The starting design was a nanobody that sat against a largely helical, acidic face of a bacterial protein containing a peptide chain release factor domain.

Target sequence: MLDKLQTIEKRYTQLQEQSIDPATMADMTKYIAINKELSGLKEVYDLAVAYRKCRGQIDEAKEIINNESDKDMVEMAEEELSTAEEELPDLEQKIKIALLPKDPNDDKDIYLEIRPAAGGDEA

Starting nanobody sequence: QVQLVESGGALVQPGGSLRLSCAASGFAVSTRAMRWYRQAPGKEREWVAGMLGTTGKTSYEDSVKGRFTISRDDARNTVYLQMNSLKPEDTAVYYCNVRNGGNYWGQGTQVTVSS

In silico complex, binder last:
Amino acid sequence: MLDKLQTIEKRYTQLQEQSIDPATMADMTKYIAINKELSGLKEVYDLAVAYRKCRGQIDEAKEIINNESDKDMVEMAEEELSTAEEELPDLEQKIKIALLPKDPNDDKDIYLEIRPAAGGDEA
Amino acid sequence: QVQLVESGGALVQPGGSLRLSCAASGFAVSTRAMRWYRQAPGKEREWVAGMLGTTGKTSYEDSVKGRFTISRDDARNTVYLQMNSLKPEDTAVYYCNVRNGGNYWGQGTQVTVSS
């Protein structure tokens, strides 16, 4: 799960950078393909970013609590830990659902046609 | 190696404003909780404000809430303390602090609020 999320985050960021590249903007076929892939990845990307943030919050909060930081810092860290641990299971479930294969009869035609042709772009 | 360098301390009138800077090296300020402390003459060093690295969540000592704001610029690896509505009791040496395998302090910067 983590490796796939990291791959999606990297792919989304790369596509965003490509979408503002003048060479891409001059190529209508490529521009349309990039923006369609961005749209298809958006939900999983947002979840992946949220997951990485939530895991980071847990790790940081535990470090502060375990290392006997100042009382005010420990209290802030305890609040953040409680919030992040409550959020994490729901976020993991949403990610699992978002990574399931879509219904093959759903909005797939443009994605599937572009994906085979775009294999070289990803390399 | 971790290093913290504070700057921006000055003499100001009551009601004035200052922005302190803490330039960090040896770690990214976005990965560790950053803290401001202050120490007035003859008093113990006291915590003023803190910011968590991953979320940027902030907390403040009661007497500075609404007047002081901790912030950071990740690209410059620098933490700030914006101090507004300054009072004579804010007079102190201000220190930034990080814990990154050890407990690290800057040299401090003097803030003097003259009534």

All structures and changes in binding described here came from computation, not experiment. Residues are numbered sequentially along each chain, without an antibody numbering scheme.

The binder's CDR2 supplied much of the interface. Its L52 lay against target E60, M76 and E80, its G53 and T54 hydrogen-bonded to E60, and its K57 formed salt bridges with E79 and E80. From CDR1, R32 paired with target E63, while the framework residues Y37 and W47 met the target around D70, D72 and M73.

The first variant combined R35L, L52F, G53K and S59N. Binder R35 had rested on target M73, L52 and S59 had shared M76, and the G53 backbone had bonded to E60. With these mutations included, the binder was predicted to fall far short of the starting design. No reliable pose emerged. The larger side chains at 52 and 53 may have crowded the target helices, although no single mutation could be blamed.

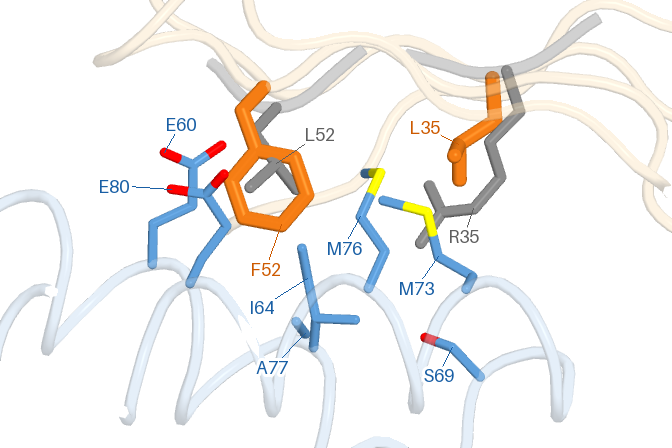
L52F and R35L are shown near target E60, M73 and M76, with old side chains in gray, new ones in orange and target residues in blue. Each close-up shows one of several predicted models, with close polar atoms joined by dashes; the text follows the consensus of the predictions, so the two can differ.

The next variant paired L52Y with R99Y, replacing the leucine that touched target E60, M76 and E80 and a CDR3 arginine that hydrogen-bonded to target S69. The predicted effect on binding, judged against the start, was a large reduction. The binder could not be placed with confidence. An aromatic ring had again been introduced at 52, suggesting a poor fit there.

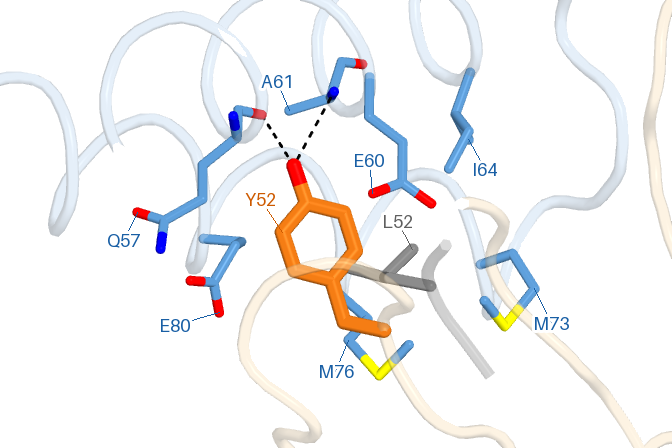
L52Y is shown among target Q57, E60, M76 and E80.

R32Q, R35N, L52N and G53N altered the binder residues that met target E63, M73, M76 and E60, respectively. The direction of predicted binding was steeply downward from the start. The pose was undetermined, but removing two positive charges near an acidic surface and putting an amide against methionine were both plausible costs.

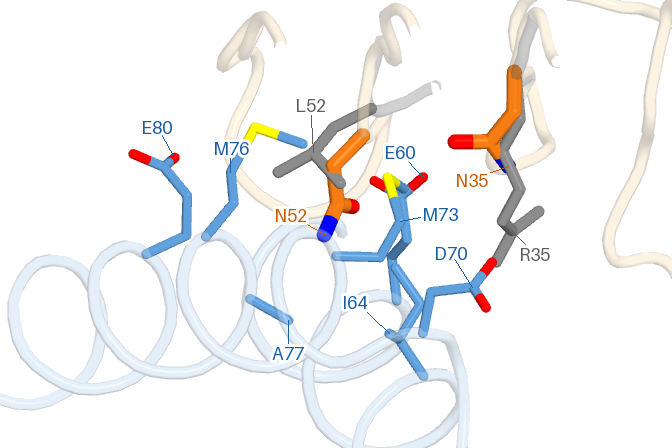
L52N and R35N, overlaid on the earlier pose, are shown near target E60, M73 and M76.

Another variant carried R35N, L52I, G53D and T54N. Besides the contacts of binder positions 35, 52 and 53, this affected T54, which touched target G56 and bonded to E60 through both backbone and side chain. On evaluation, it was predicted to bind far more weakly than the start. No dependable pose was found. Aspartate at 53 might have been repelled by target E60, though the other mutations could also have contributed.

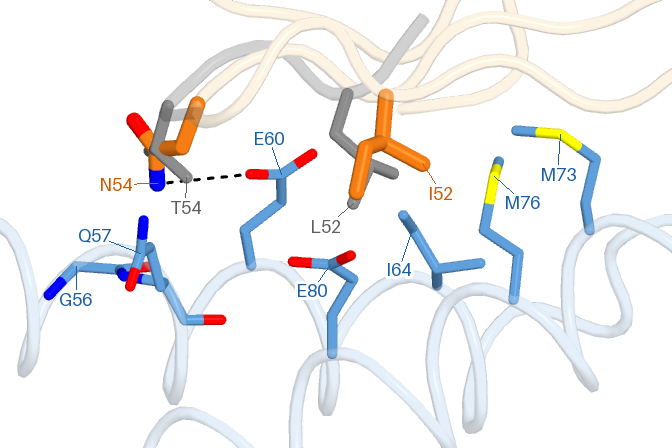
L52I and T54N are shown with target G56, Q57, E60 and M76.

T54H and K57R changed the CDR2 threonine bonded to target E60 and the lysine that lay on M76 and paired with E79 and E80. According to the prediction, they would make binding stronger than at the start. Binder H54 kept the bonds to E60, added hydrogen bonds to target K53 and G56, and touched Q57. Binder R57 retained both salt bridges and also packed against E79, as suits a broad guanidinium group between two carboxylates. Either could explain the gain, and both were carried forward in the best design so far.

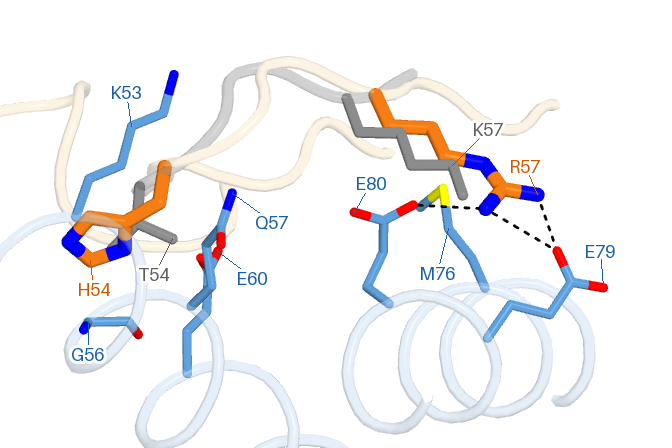
T54H and K57R are shown with target K53, G56, E60, E79 and E80.

R32N and L52Y were considered next. In the current model, binder R32 only grazed target E60, while L52 still lay on E60, M76 and E80. Relative to the best design so far, predicted affinity was greatly lowered. Binder N32 remained marginal, whereas Y52 added contacts with target A61 and I64 and bonded to the backbone of Q57. However, binder T55 lost target Q57 and binder S59 lost M76, so the ring may have made room for itself at its neighbours' expense.

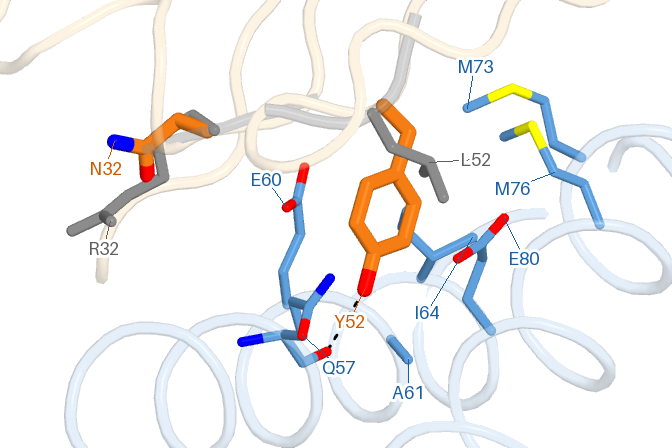
L52Y and R32N are shown with target Q57, E60, I64 and M76.

T55S and R99Y replaced a threonine resting on target Q57 and an arginine that now lay against E63 and N67. With this pair included, the binder was expected to outbind the best design so far. Binder S55 hydrogen-bonded to target E80, and Y99 preserved the arginine's packing while adding a hydrogen bond to N67. Binder R32 regained its salt bridge with E63, although R57 stopped packing on E80. The new polar contacts probably helped, and both mutations were retained. This also pointed to L52Y as the likelier liability in the earlier pairing with R99Y.

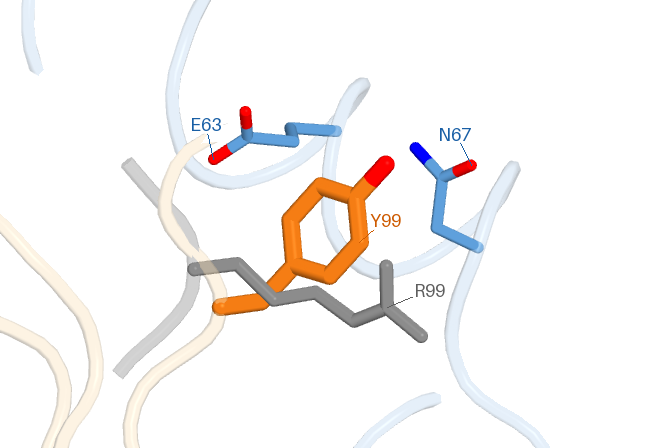
R99Y is shown beside target E63 and N67.

G50Y, H54R, R57L and T58S all fell in CDR2. Binder G50 and T58 had only brushed target M76, with G50 also near M73. Binder H54 had covered target G56, Q57 and E60, and R57 had paired with E79. The computed effect on binding was a large reduction from the best design so far. No convincing pose remained. Leucine could not form a salt bridge, and tyrosine may have been too large for the glycine's place.

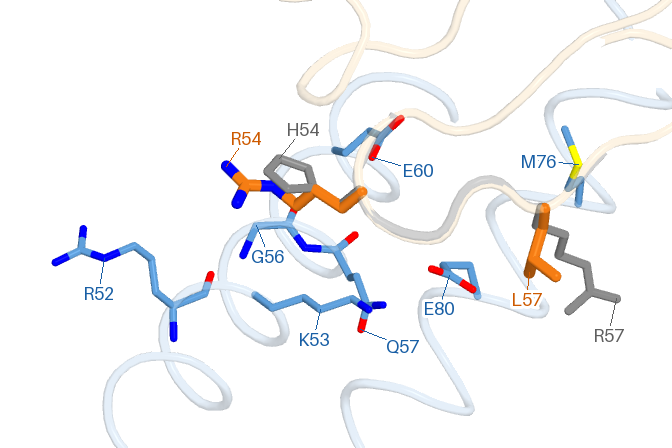
H54R and R57L, overlaid on the earlier pose, are shown near target K53, Q57, E60 and E80.

A33P was then combined with L52Y. Binder A33 had touched target I64 and bonded through its backbone to E60, and L52 had lain on M76 and E80. Predicted binding moved sharply downward from the best design so far. The complex could not be modelled reliably. Proline lacks the backbone NH needed to donate a hydrogen bond, which may have compounded the apparent difficulty with tyrosine at 52.

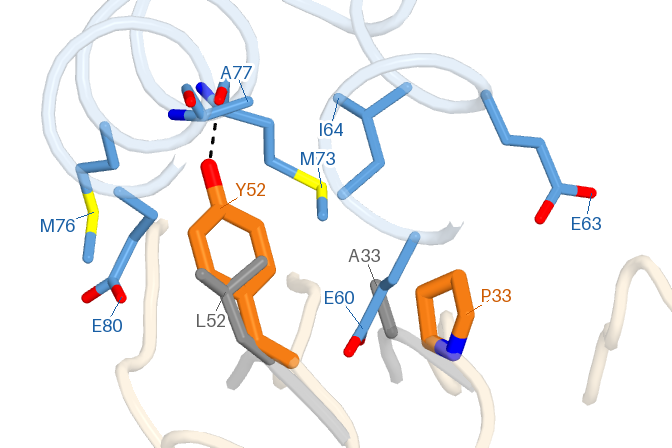
L52Y and A33P are shown near target E60, I64, M76 and E80.

A28P and H54I changed a CDR1 alanine without steady target contact and the histidine on target G56, Q57 and E60. This variant was predicted to bind about as strongly as the best design so far. Binder P28 made no lasting contact, while I54 packed on target K53, G56 and Q57 and kept the backbone bond to E60. Binder S55 gained Q57, but R57 lost its salt bridge to E79 and Y99 left E63. Gains and losses may have cancelled, and the pair was not retained.

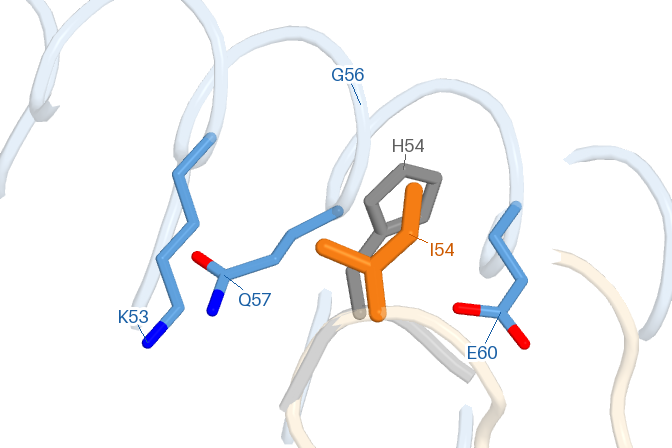
H54I is shown against target K53, G56, Q57 and E60.

H54I was tried again with G53A, G56L and N100I. The binder's G53 and H54 had both bonded to target E60 through the backbone, whereas its G56 and N100 had no persistent contacts. On this prediction, binding would be stronger than in the best design so far. Binder A53 and I54 kept those bonds, with I54 again covering target K53, G56 and Q57, while L56 and I100 stayed clear of the target. Binder S55 gained Q57, and R57 packed on E80 and bonded to T83, although A33 lost E60 and I64, and W47 lost a contact with D70. Replacing two glycines may have stiffened CDR2 in a useful shape, but no mutation's share was isolated. All four were carried forward.

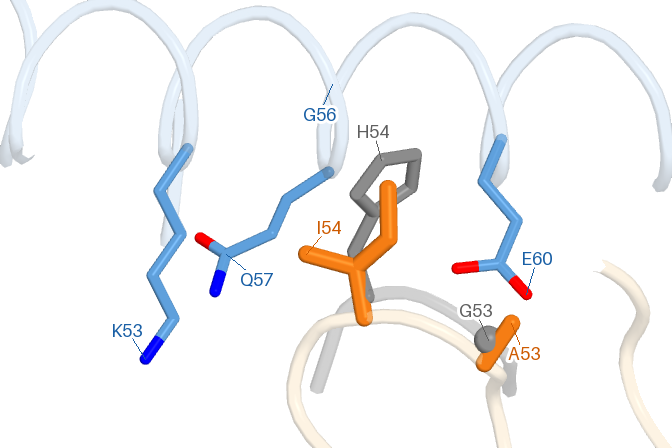
H54I and G53A are shown with target K53, G56, Q57 and E60.

G50A and M51Q concerned two binder residues at the edge of target M76, the glycine also approaching M73. Predicted affinity was neither appreciably raised nor lowered relative to the best design so far. Binder A50 packed on both methionines and Q51 remained peripheral, but R57 lost E79 and its packing on E80. That loss perhaps offset the added methyl contact, and neither mutation was kept.

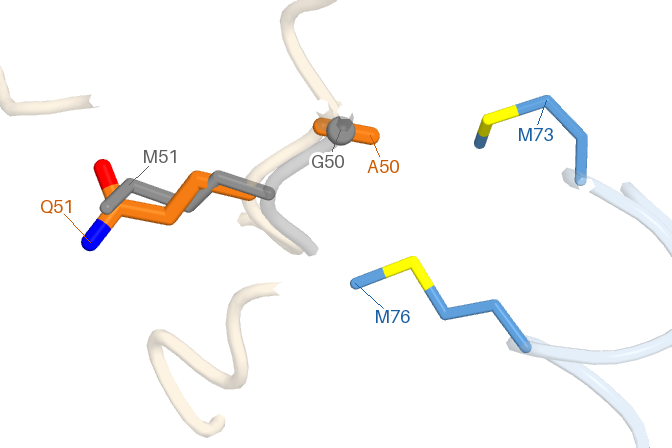
G50A and M51Q are shown beside target M73 and M76.

A53V and R57W replaced the alanine bonded to target E60 and the arginine engaging M76, E79, E80 and T83. With these included, the binder was expected to perform far below the best design so far. There was no trustworthy pose. Tryptophan could not pair with the glutamates, and valine, like the other residues larger than alanine tried at 53, may have lacked room.

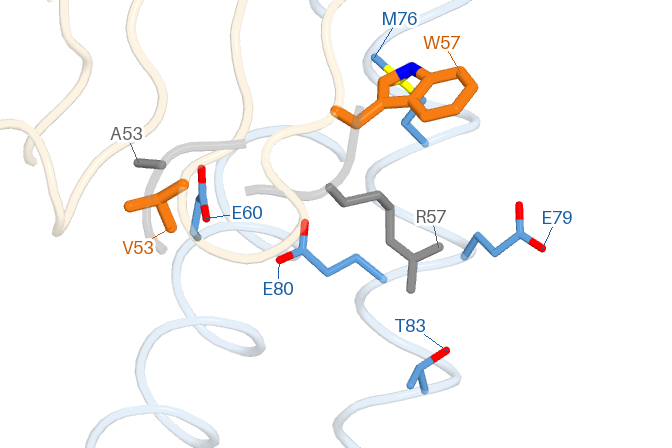
R57W and A53V are shown with target E60, E79, E80 and T83.

G50R and S59K changed the glycine bordering target M73 and M76 and the serine resting on M76. Their predicted effect on binding was a reduction from the best design so far. Binder R50 formed a salt bridge with target D70 and touched D72, M73 and M76, while K59 kept M76 and paired with E79. Yet binder W47 lost D72 and M73, and R57 no longer packed on E79. The long side chains seemed to displace existing contacts worth more than the new salt bridges.

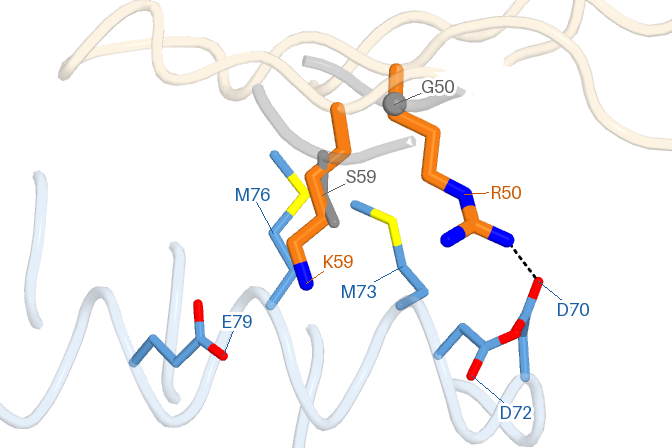
G50R and S59K are shown with target D70, D72, M76 and E79.

G102R and N103D altered two CDR3 residues that had no steady contact with the target. Predicted binding showed no clear movement from the best design so far. Neither new side chain engaged the target, which probably explains the indifference, and the pair was set aside.

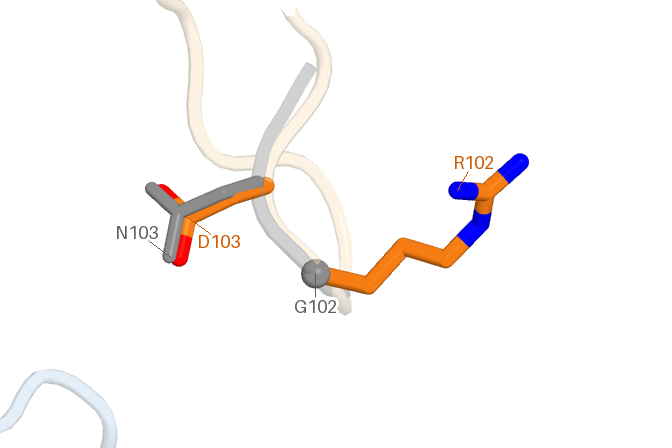
G102R and N103D are shown with no target residue close enough to draw.

R32E and L52R replaced the arginine paired with target E63 and the leucine on E60, M76 and E80. This binder was computed to bind far more weakly than the best design so far. Its placement was unresolved. Glutamate at 32 would be expected to repel E63, and arginine may have suited the leucine's site poorly despite the nearby acids.

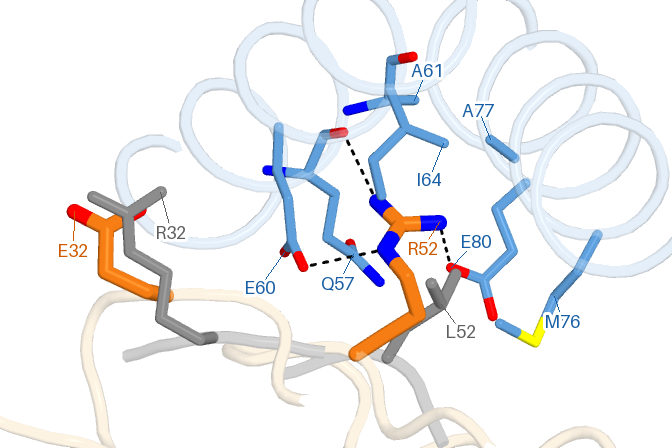
L52R and R32E are shown with target E60, I64, M76 and E80.

R57N and Y99I changed the arginine spanning target M76, E79, E80 and T83, and the tyrosine that lay on N67 and E68 and bonded to the N67 backbone. The prediction was that they would make binding weaker than in the best design so far. Binder N57 kept only a hydrogen bond to E80, and I99 touched only E68. The shorter side chains probably gave up more than was recovered by binder W47 regaining target D70.

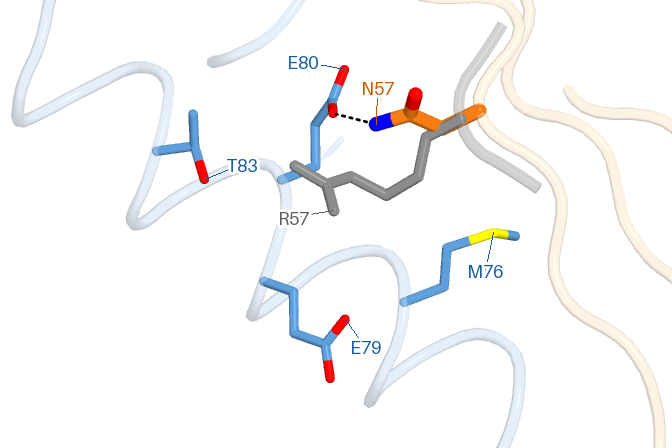
R57N is shown with target M76, E79, E80 and T83.

The best design overall therefore differed from the start by G53A, T54I, T55S, G56L, K57R, R99Y and N100I. It was predicted to bind far better than the starting nanobody, with moderate confidence in the modelled interface.

Final sequence: QVQLVESGGALVQPGGSLRLSCAASGFAVSTRAMRWYRQAPGKEREWVAGMLAISLRTSYEDSVKGRFTISRDDARNTVYLQMNSLKPEDTAVYYCNVYIGGNYWGQGTQVTVSS

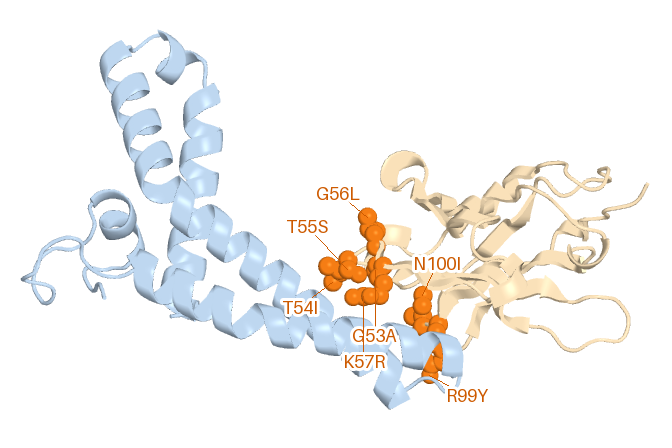
The final complex is shown with the target in pale blue, the binder in pale orange and the side chains that differ from the start as orange spheres.

For this target, the predictions favored a closely fitting CDR2. They supported leucine at binder position 52 against target M76, a small residue at 53, and backbone hydrogen bonds from 53 and 54 to target E60. Histidine or isoleucine at 54 could cover target G56 and Q57, serine at 55 could bond to E80, and arginine at 57 could bridge E79 and E80. Outside CDR2, the favored design placed tyrosine at 99 against target N67 and E68, arginines at 32 and 35 against E63 and E68, and framework Y37 and W47 against D70, D72 and M73.

The predictions disfavored replacing binder L52, enlarging 53 beyond alanine, removing the charge at 57, or crowding 50 and 59 with long side chains. Because these mutations were always made in combination, their individual costs remained inferences. Even on this acidic surface, extra salt bridges were not favored when they came at the expense of existing packing.